Mutating a minibinder against a UspA domain-containing protein

The target was a UspA domain-containing protein from Actinomycetota, or possibly one domain of it.

Target sequence: MRIVLAVKPGTDQPWITDAVARLARQTGASVAVVAVDHVELERFSPAPRTVFVQSARESADLAAQRLTAAGIDADATVRSGRPLEGTLAFAEEQQADLIVVGASTRPAVAERLLGSVPLELIKRSARPVLVITHP

Starting binder: GIEEKKKLIIKILKSLLETAKEMKESDEDILFFELPVKEGDVKPPLKMIGDTVIAPLKTDDIEESEKTVEEAVKLIKQ

This is the structural model for those sequences.
């Protein structure tokens, strides 16, 4: 079983990696972590592109390191582009059985997911998508 | 084929339920979404957002989460 975990550049969300580690342990899955460097946001910043790429790499590496510290077979990859399209393409390359992303909205207010990146991912993915929320 | 993909999704759902049980002191919610390719009878606790079926698994309500998995499995097997 192959899980793709998409992490947001510039973040550390250990509660997501902890949940993914538990799921991977129960299923025997390996995990491919991806961080998509959002090139459209770079156009509005004076910072060089290398700063954005390094931020994505740090976030992906940290998530993969937490997973490997938990005994999970995990690796990290950085892509450049649009988060939705980059995640979908990476999941296809990995032949993922599951895509995992985080969101800030609890399921009890699921209507707030309309138009969000997690919901657009679900609508466009041919693969199951798990959204993990944290109040 | 299709039957093997259905079995994999059911396995994922059951593993997510066990994961939610292990996270018992967390107020994290786990969402599992089906593709809107099947227009079967969607019943609570399953939800619809647009044409997308949502299977909410709540770490703070395991009994409801068990019902969610039951209804999701029924919908998958239709």
């Amino acid at each position: 079983m192959r899980i793709v975990l998409a992490v947001k550049p510039g973040t550390d969300q250990p509660w997501i990696t902890d949940a993914v580690a538990r799921l991977a342990r129960q299923t025997g899955a390996s995990v491919a972590v991806v961080a998509v460097d959002h090139v459209e946001l770079e156009r509005f910043s004076p910072a060089p592109r290398t700063v954005f790429v390094q931020s994505a790499r740090e976030s992906a590496d940290l998530a993969a390191q937490r997973l490997t510290a938990a005994g999970i077979d995990a690796d990290a990859t950085v892509r450049s582009g649009r988060p939705l399209e980059g995640t979908l393409a990476f999941a296809e390359e990995q032949q993922a059985d599951l895509i995992v992303v985080g969101a800030s909205t609890r399921p009890a207010v699921a209507e707030r997911l309309l138009g969000s990146v997690p919901l657009e991912l679900i609508k466009r993915s041919a693969r199951p998508v798990l959204v993990i929320t944290h109040p | 084929g299709i039957e093997e993909k259905k079995k994999l999704i059911i396995k994922i759902l059951k593993s997510l339920l066990e994961t939610a049980k292990e996270m018992k002191e967390s107020d994290e919610d786990i969402l599992f979404f089906e593709l809107p390719v099947k227009e079967g009878d969607v019943k609570p606790p399953l939800k619809m957002i647009g044409d997308t079926v949502i299977a909410p698994l709540k770490t703070d309500d395991i009994e409801e989460s068990e019902k969610t998995v039951e209804e999701a499995v029924k919908l998958i097997k239709q």

All structures and effects described here were predicted, and none came from measurement.

The first trial, S to K at binder position 26, underperformed the starting design in silico. This loop serine had no steady target contact, and the mutant could not be placed reliably, so the contacts offered no explanation.

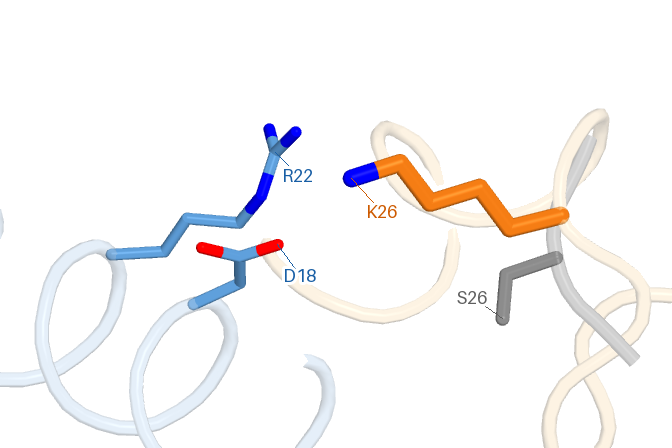
S to K at position 26 near target D18 and R22, with the old side chain gray, the new one orange and target residues blue. Only one of the repeated predictions is pictured each time, with dashes for its possible hydrogen bonds; some don't hold up in repeat predictions, and the text doesn't count them.

E to N at position 22 was also predicted to bind worse. In the binder's first helix, the glutamate had rested against target R22 and hydrogen-bonded to target Q26. The shorter, neutral asparagine may have suited them less, though its pose was too uncertain to tell.

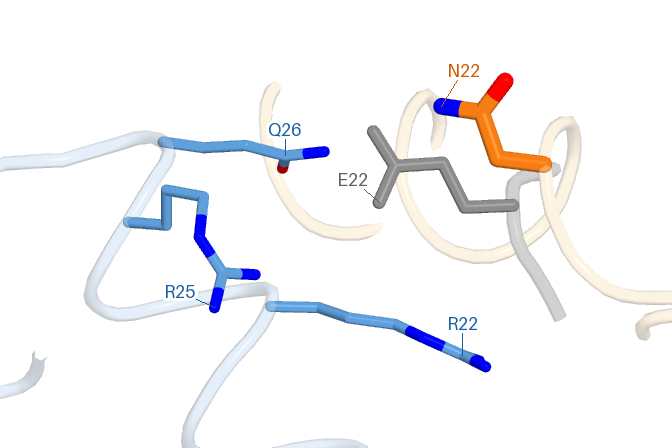
E to N at position 22, with target R22, R25 and Q26.

Trial 3, D to V at position 27, was predicted to boost binding greatly and became the current lead. Both loop residues touched target P135, but nonpolar valine plausibly suited the proline ring better. The pose also shifted, adding hydrogen bonds from binder K11 to the target's T27 backbone and from the binder's E28 backbone to target T133.

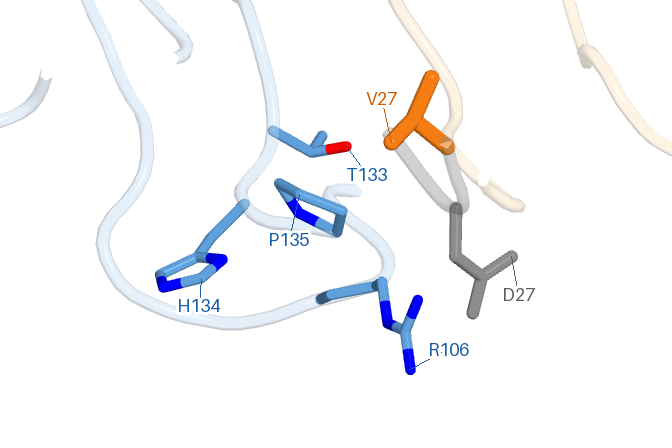
D to V at position 27, with target T133, H134 and P135.

Trial 4 combined S to A at position 15 with E to K at position 34 and outperformed the current lead in silico. In the helix, alanine gave up serine's hydrogen bond to target Q26. On the first strand, where glutamate had lacked a steady partner, lysine hydrogen-bonded to the backbone of target I122, K123 and S125. Carbonyls at a helix end suit a positive charge, although neither mutation was tested alone. Both were carried forward.

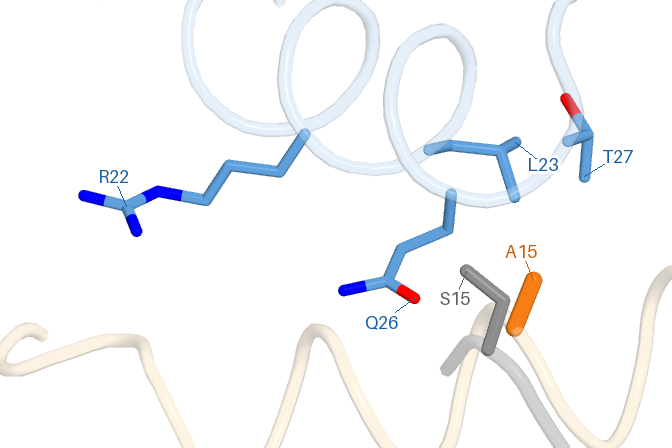
S to A at position 15, with target L23, Q26 and T27.

With T to W at position 19 and V to S at position 27, the binder was predicted to bind far worse. Tryptophan kept threonine's contact with target R22 and added A19, while serine lay against target P135. The pose moved, and the binder's helix lost hydrogen bonds to target Q26, T27 and A126. Added bulk, a more polar loop or both could have been responsible.

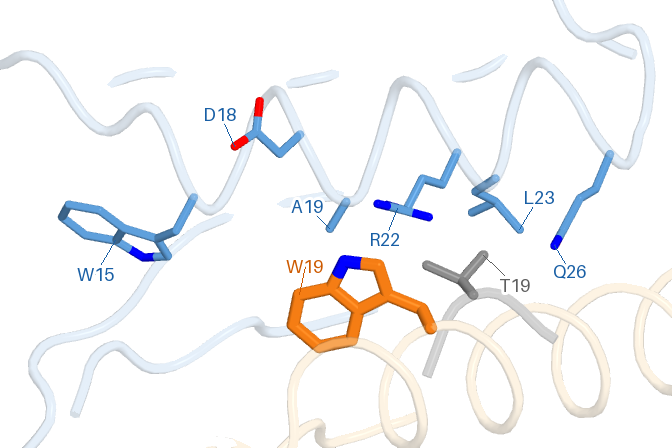
T to W at position 19, with target A19, R22 and L23.

L to I at position 31 left predicted binding about level, so leucine stayed. This first-strand residue had sat against target L130, whereas isoleucine only grazed it and its neighbors. Similar size and hydrophobicity apparently sufficed.

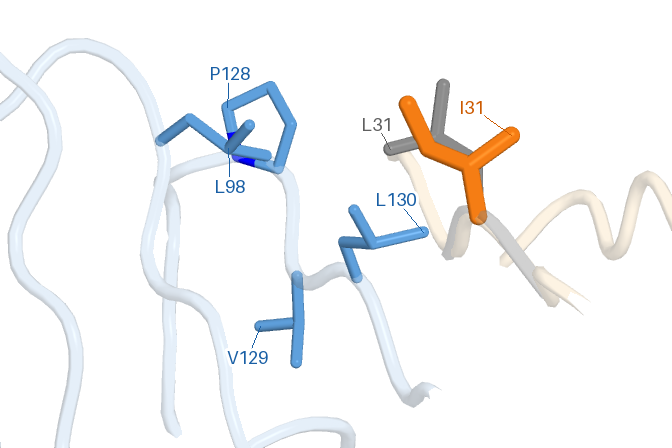
L to I at position 31, with target L98, P128, V129 and L130.

Trial 7, L to Y at position 31, underperformed in silico. Leucine's packing against target L130 gave way to light contact with L130 and V131, suggesting that a large ring with a polar tip fitted this patch poorly.

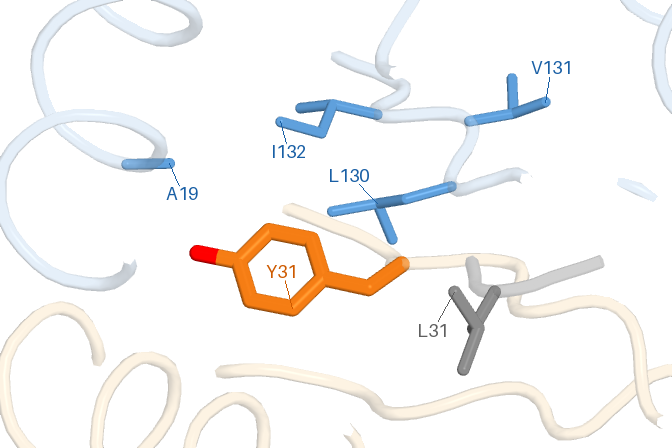
L to Y at position 31 near target L130 and V131, with the old binder overlaid on the new pose.

Pairing F to Y at position 32 with K to E at position 47 was predicted to diminish binding. The binder's second strand lost the salt bridge from K47 to target E111, which glutamate might repel. As the pose shifted, binder residue 32 left target I122 and V131 to lean on T133, and its backbone hydrogen bond moved from target V129 to V131.

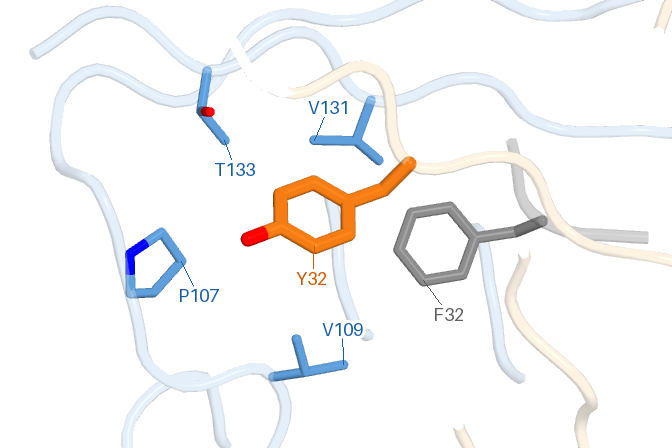
F to Y at position 32 near target V131 and T133, with the old binder overlaid on the new pose.

Trial 9, K to V at position 5 plus M to D at position 23, roughly matched the current lead in silico and was not kept. Binder K5's hydrogen bond to the target's A126 backbone disappeared, as did binder M23's packing against target A19 and R22. Neither contact seemed essential.

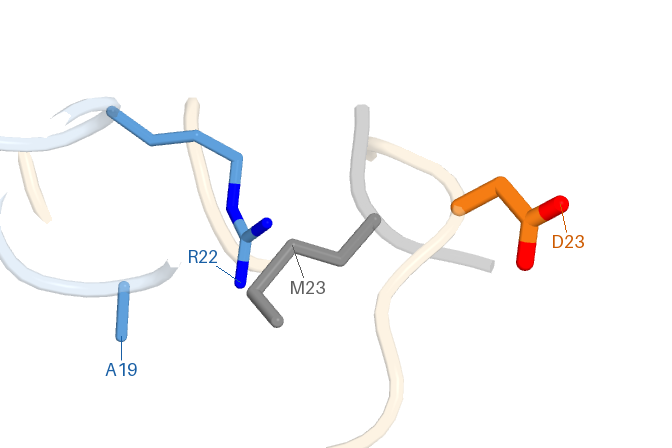
M to D at position 23, with target A19 and R22.

L to V at position 31 together with K to Y at position 34 was predicted to bind far worse. The smaller valine only brushed target L130, and tyrosine lost lysine's hydrogen bonds to the target backbone at I122, K123 and S125. Either loss could have loosened the strand.

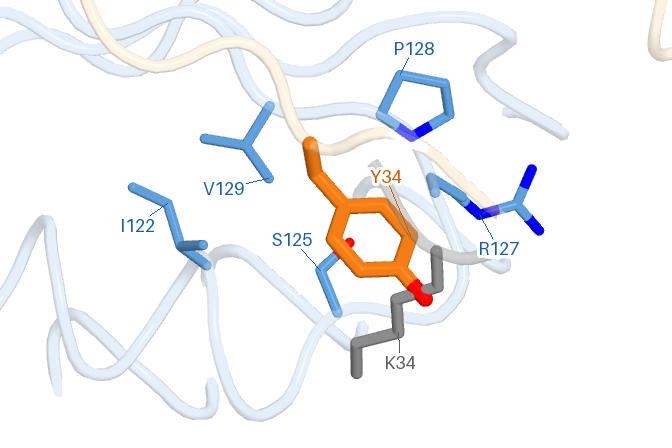
K to Y at position 34 near target I122 and S125, with the old binder overlaid on the new pose.

Predicted binding hardly changed with F to Y at position 32 and K to I at position 47, and neither was retained. Tyrosine preserved phenylalanine's contacts, while isoleucine gave up the salt bridge to target E111. That bridge therefore looked dispensable.

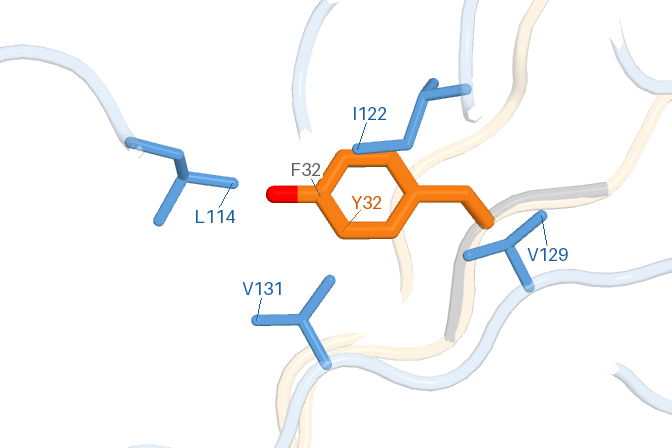
F to Y at position 32, with target I122, V129 and V131.

Trial 12 joined F to Y at position 32 with I to L at position 54 and performed much like the current lead in silico, without replacing it. Tyrosine again lay against target I122 and V131. On the binder's third strand, neither residue at 54 made steady target contact.

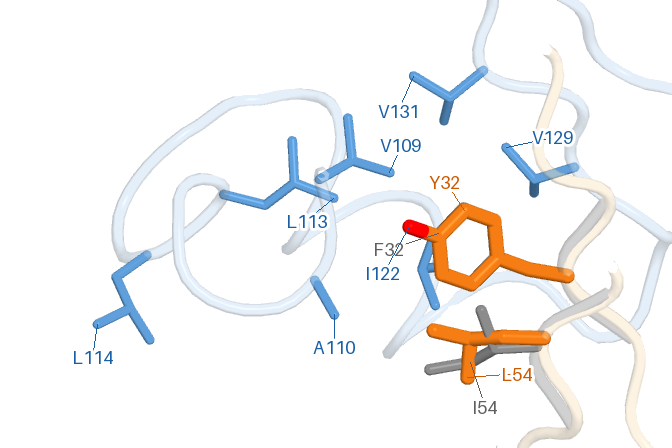
F to Y at position 32 and I to L at position 54, with target L114, I122 and V131.

I to V at position 30 was predicted to bind about as well, and isoleucine stayed. Both hydrogen-bonded to target V131 backbone to backbone, a link that trimming the side chain need not disturb.

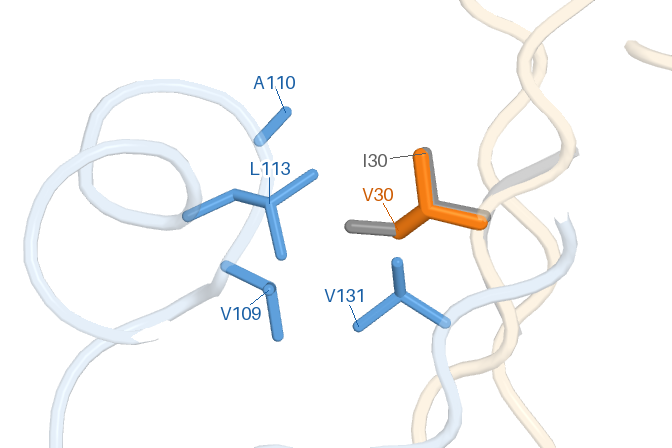
I to V at position 30, with target V109, L113 and V131.

Trial 14, I to K at position 12 and S to I at position 26, underperformed by a wide margin in silico. Binder I12 had nestled against target M1 and L98. Lysine kept those neighbors and bonded to the target's D97 backbone, but the pose shifted, and binder residue 26 drew back from target P135. Charge on a hydrophobic patch was a plausible cause, though not an isolated one.

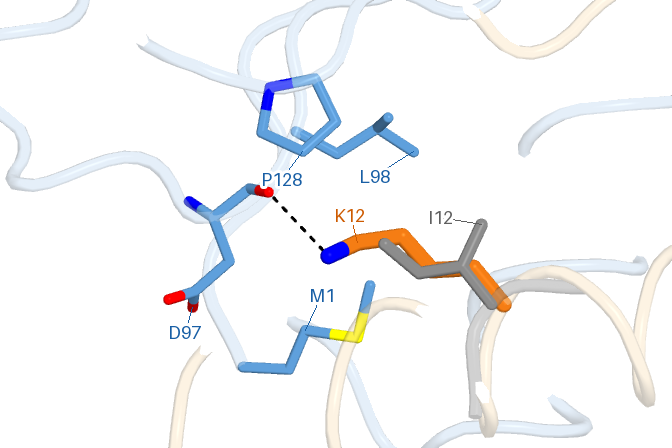
I to K at position 12, with target M1, D97 and L98.

Combining V to G at position 27 with F to Y at position 32 was predicted to diminish binding. Glycine lost valine's light contacts with target I132, T133 and P135, and may have slackened the loop. As in trial 8, the pose shifted and binder Y32 paired with target V131 instead of V129.

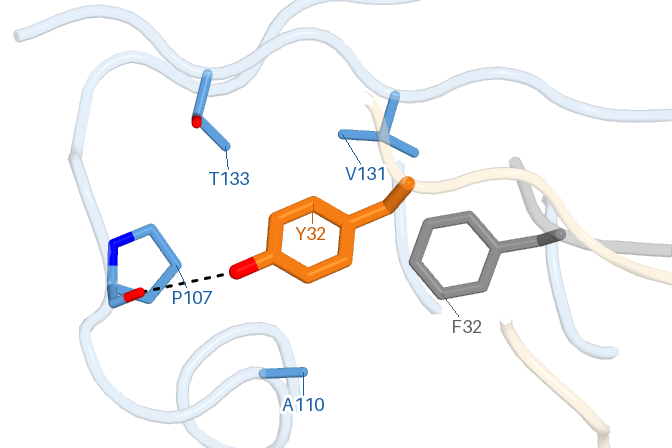
F to Y at position 32 near target V131 and T133, with the old binder overlaid on the new pose.

Alone, F to Y at position 32 made little difference to predicted binding and was not adopted. Packing against target I122 and V131 survived, as did the backbone bond to V129. This pointed to binder E47 and G27 as the liabilities in trials 8 and 15, either by themselves or in combination with tyrosine.

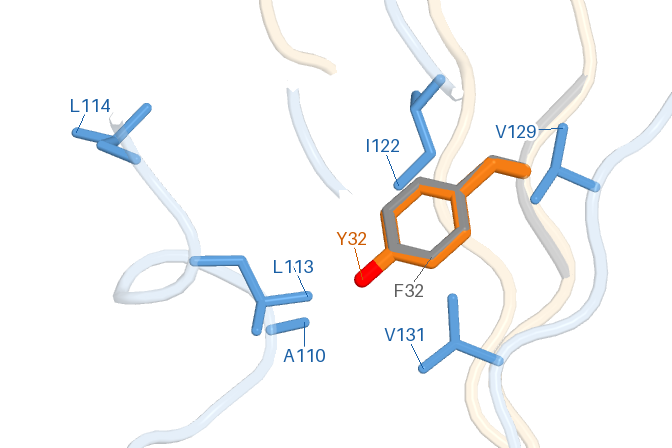
F to Y at position 32, with target L113, I122, V129 and V131.

Trial 17, L to D at position 31 with F to Y at position 32, was predicted to bind far worse. Both positions lost steady target contact, the pose shifted, and binder E28 came unpaired from target T133. Since tyrosine alone was tolerated, the likely cause was charged aspartate replacing the leucine that had covered hydrophobic target L130.

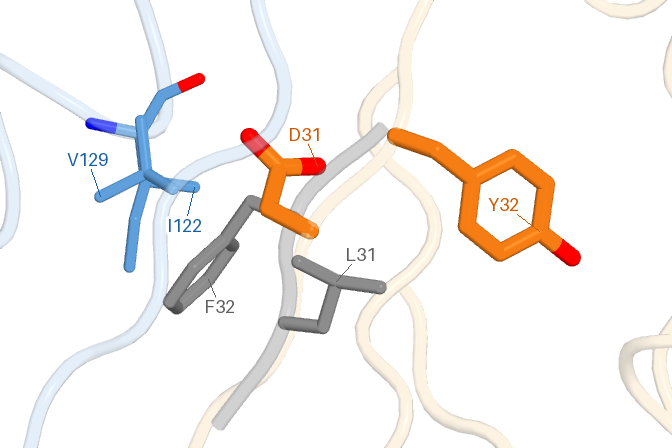
L to D at position 31 and F to Y at position 32 near target I122 and V129, with the old binder overlaid on the new pose.

T to V at position 19 with D to L at position 29 outperformed the current lead in silico, and both were kept. Threonine had contacted target R22, while the similarly sized valine also reached A19 and L23. Leucine settled against target I132, which aspartate had only skimmed. Better hydrophobic matching probably helped, but the credit could not be divided.

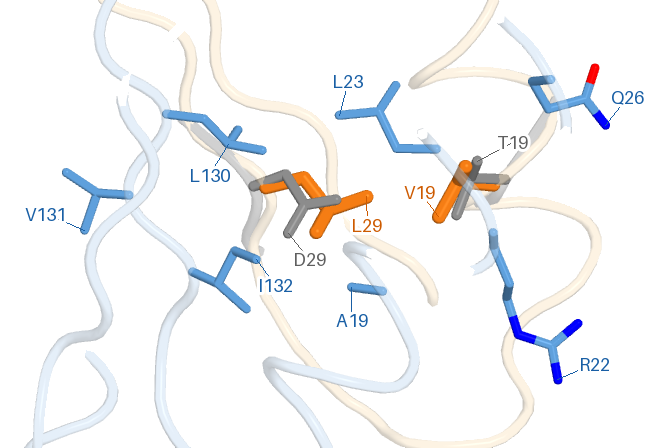
T to V at position 19 and D to L at position 29, with target A19, R22, L23 and I132.

The best design carried the mutations from trials 3, 4 and 18 and was predicted to bind far better than the start.

Its sequence: GIEEKKKLIIKILKALLEVAKEMKESVELILFFKLPVKEGDVKPPLKMIGDTVIAPLKTDDIEESEKTVEEAVKLIKQ

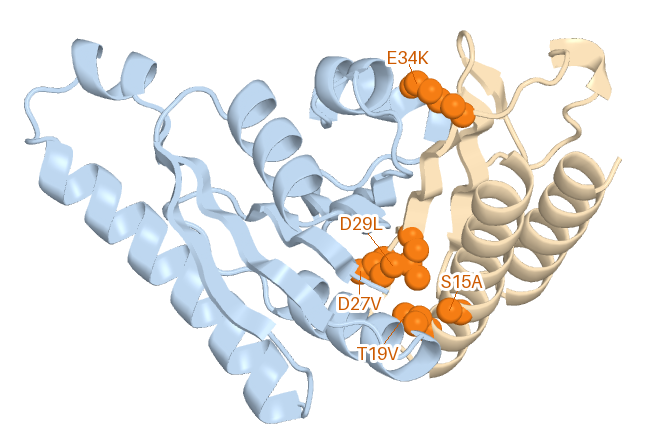
The final complex, with the target pale blue, the binder pale orange and side chains that differ from the start as orange spheres.

The predictions favored a binder strand whose backbone at positions 28, 30 and 32 paired with target T133, V131 and V129. Along it, they favored leucine at 29 against target I132, leucine or isoleucine at 31 by target L130, phenylalanine or tyrosine at 32 against target I122, and lysine at 34 for the target backbone around K123. In the binder's helix, nonpolar I12, L16 and V19 covered target M1, L98, L130 and L23, while binder E22 met target R22 and Q26. Valine was preferred at loop position 27. Evidence for positions 12, 19, 29 and 34 came only from paired mutations, and position 16 was never varied.

The predictions disfavored aspartate or tyrosine at binder position 31, asparagine at 22, lysine at 26 and aspartate at 27. Less certainly, they argued against lysine at 12, tryptophan at 19, glycine or serine at 27, tyrosine at 34 and glutamate at 47.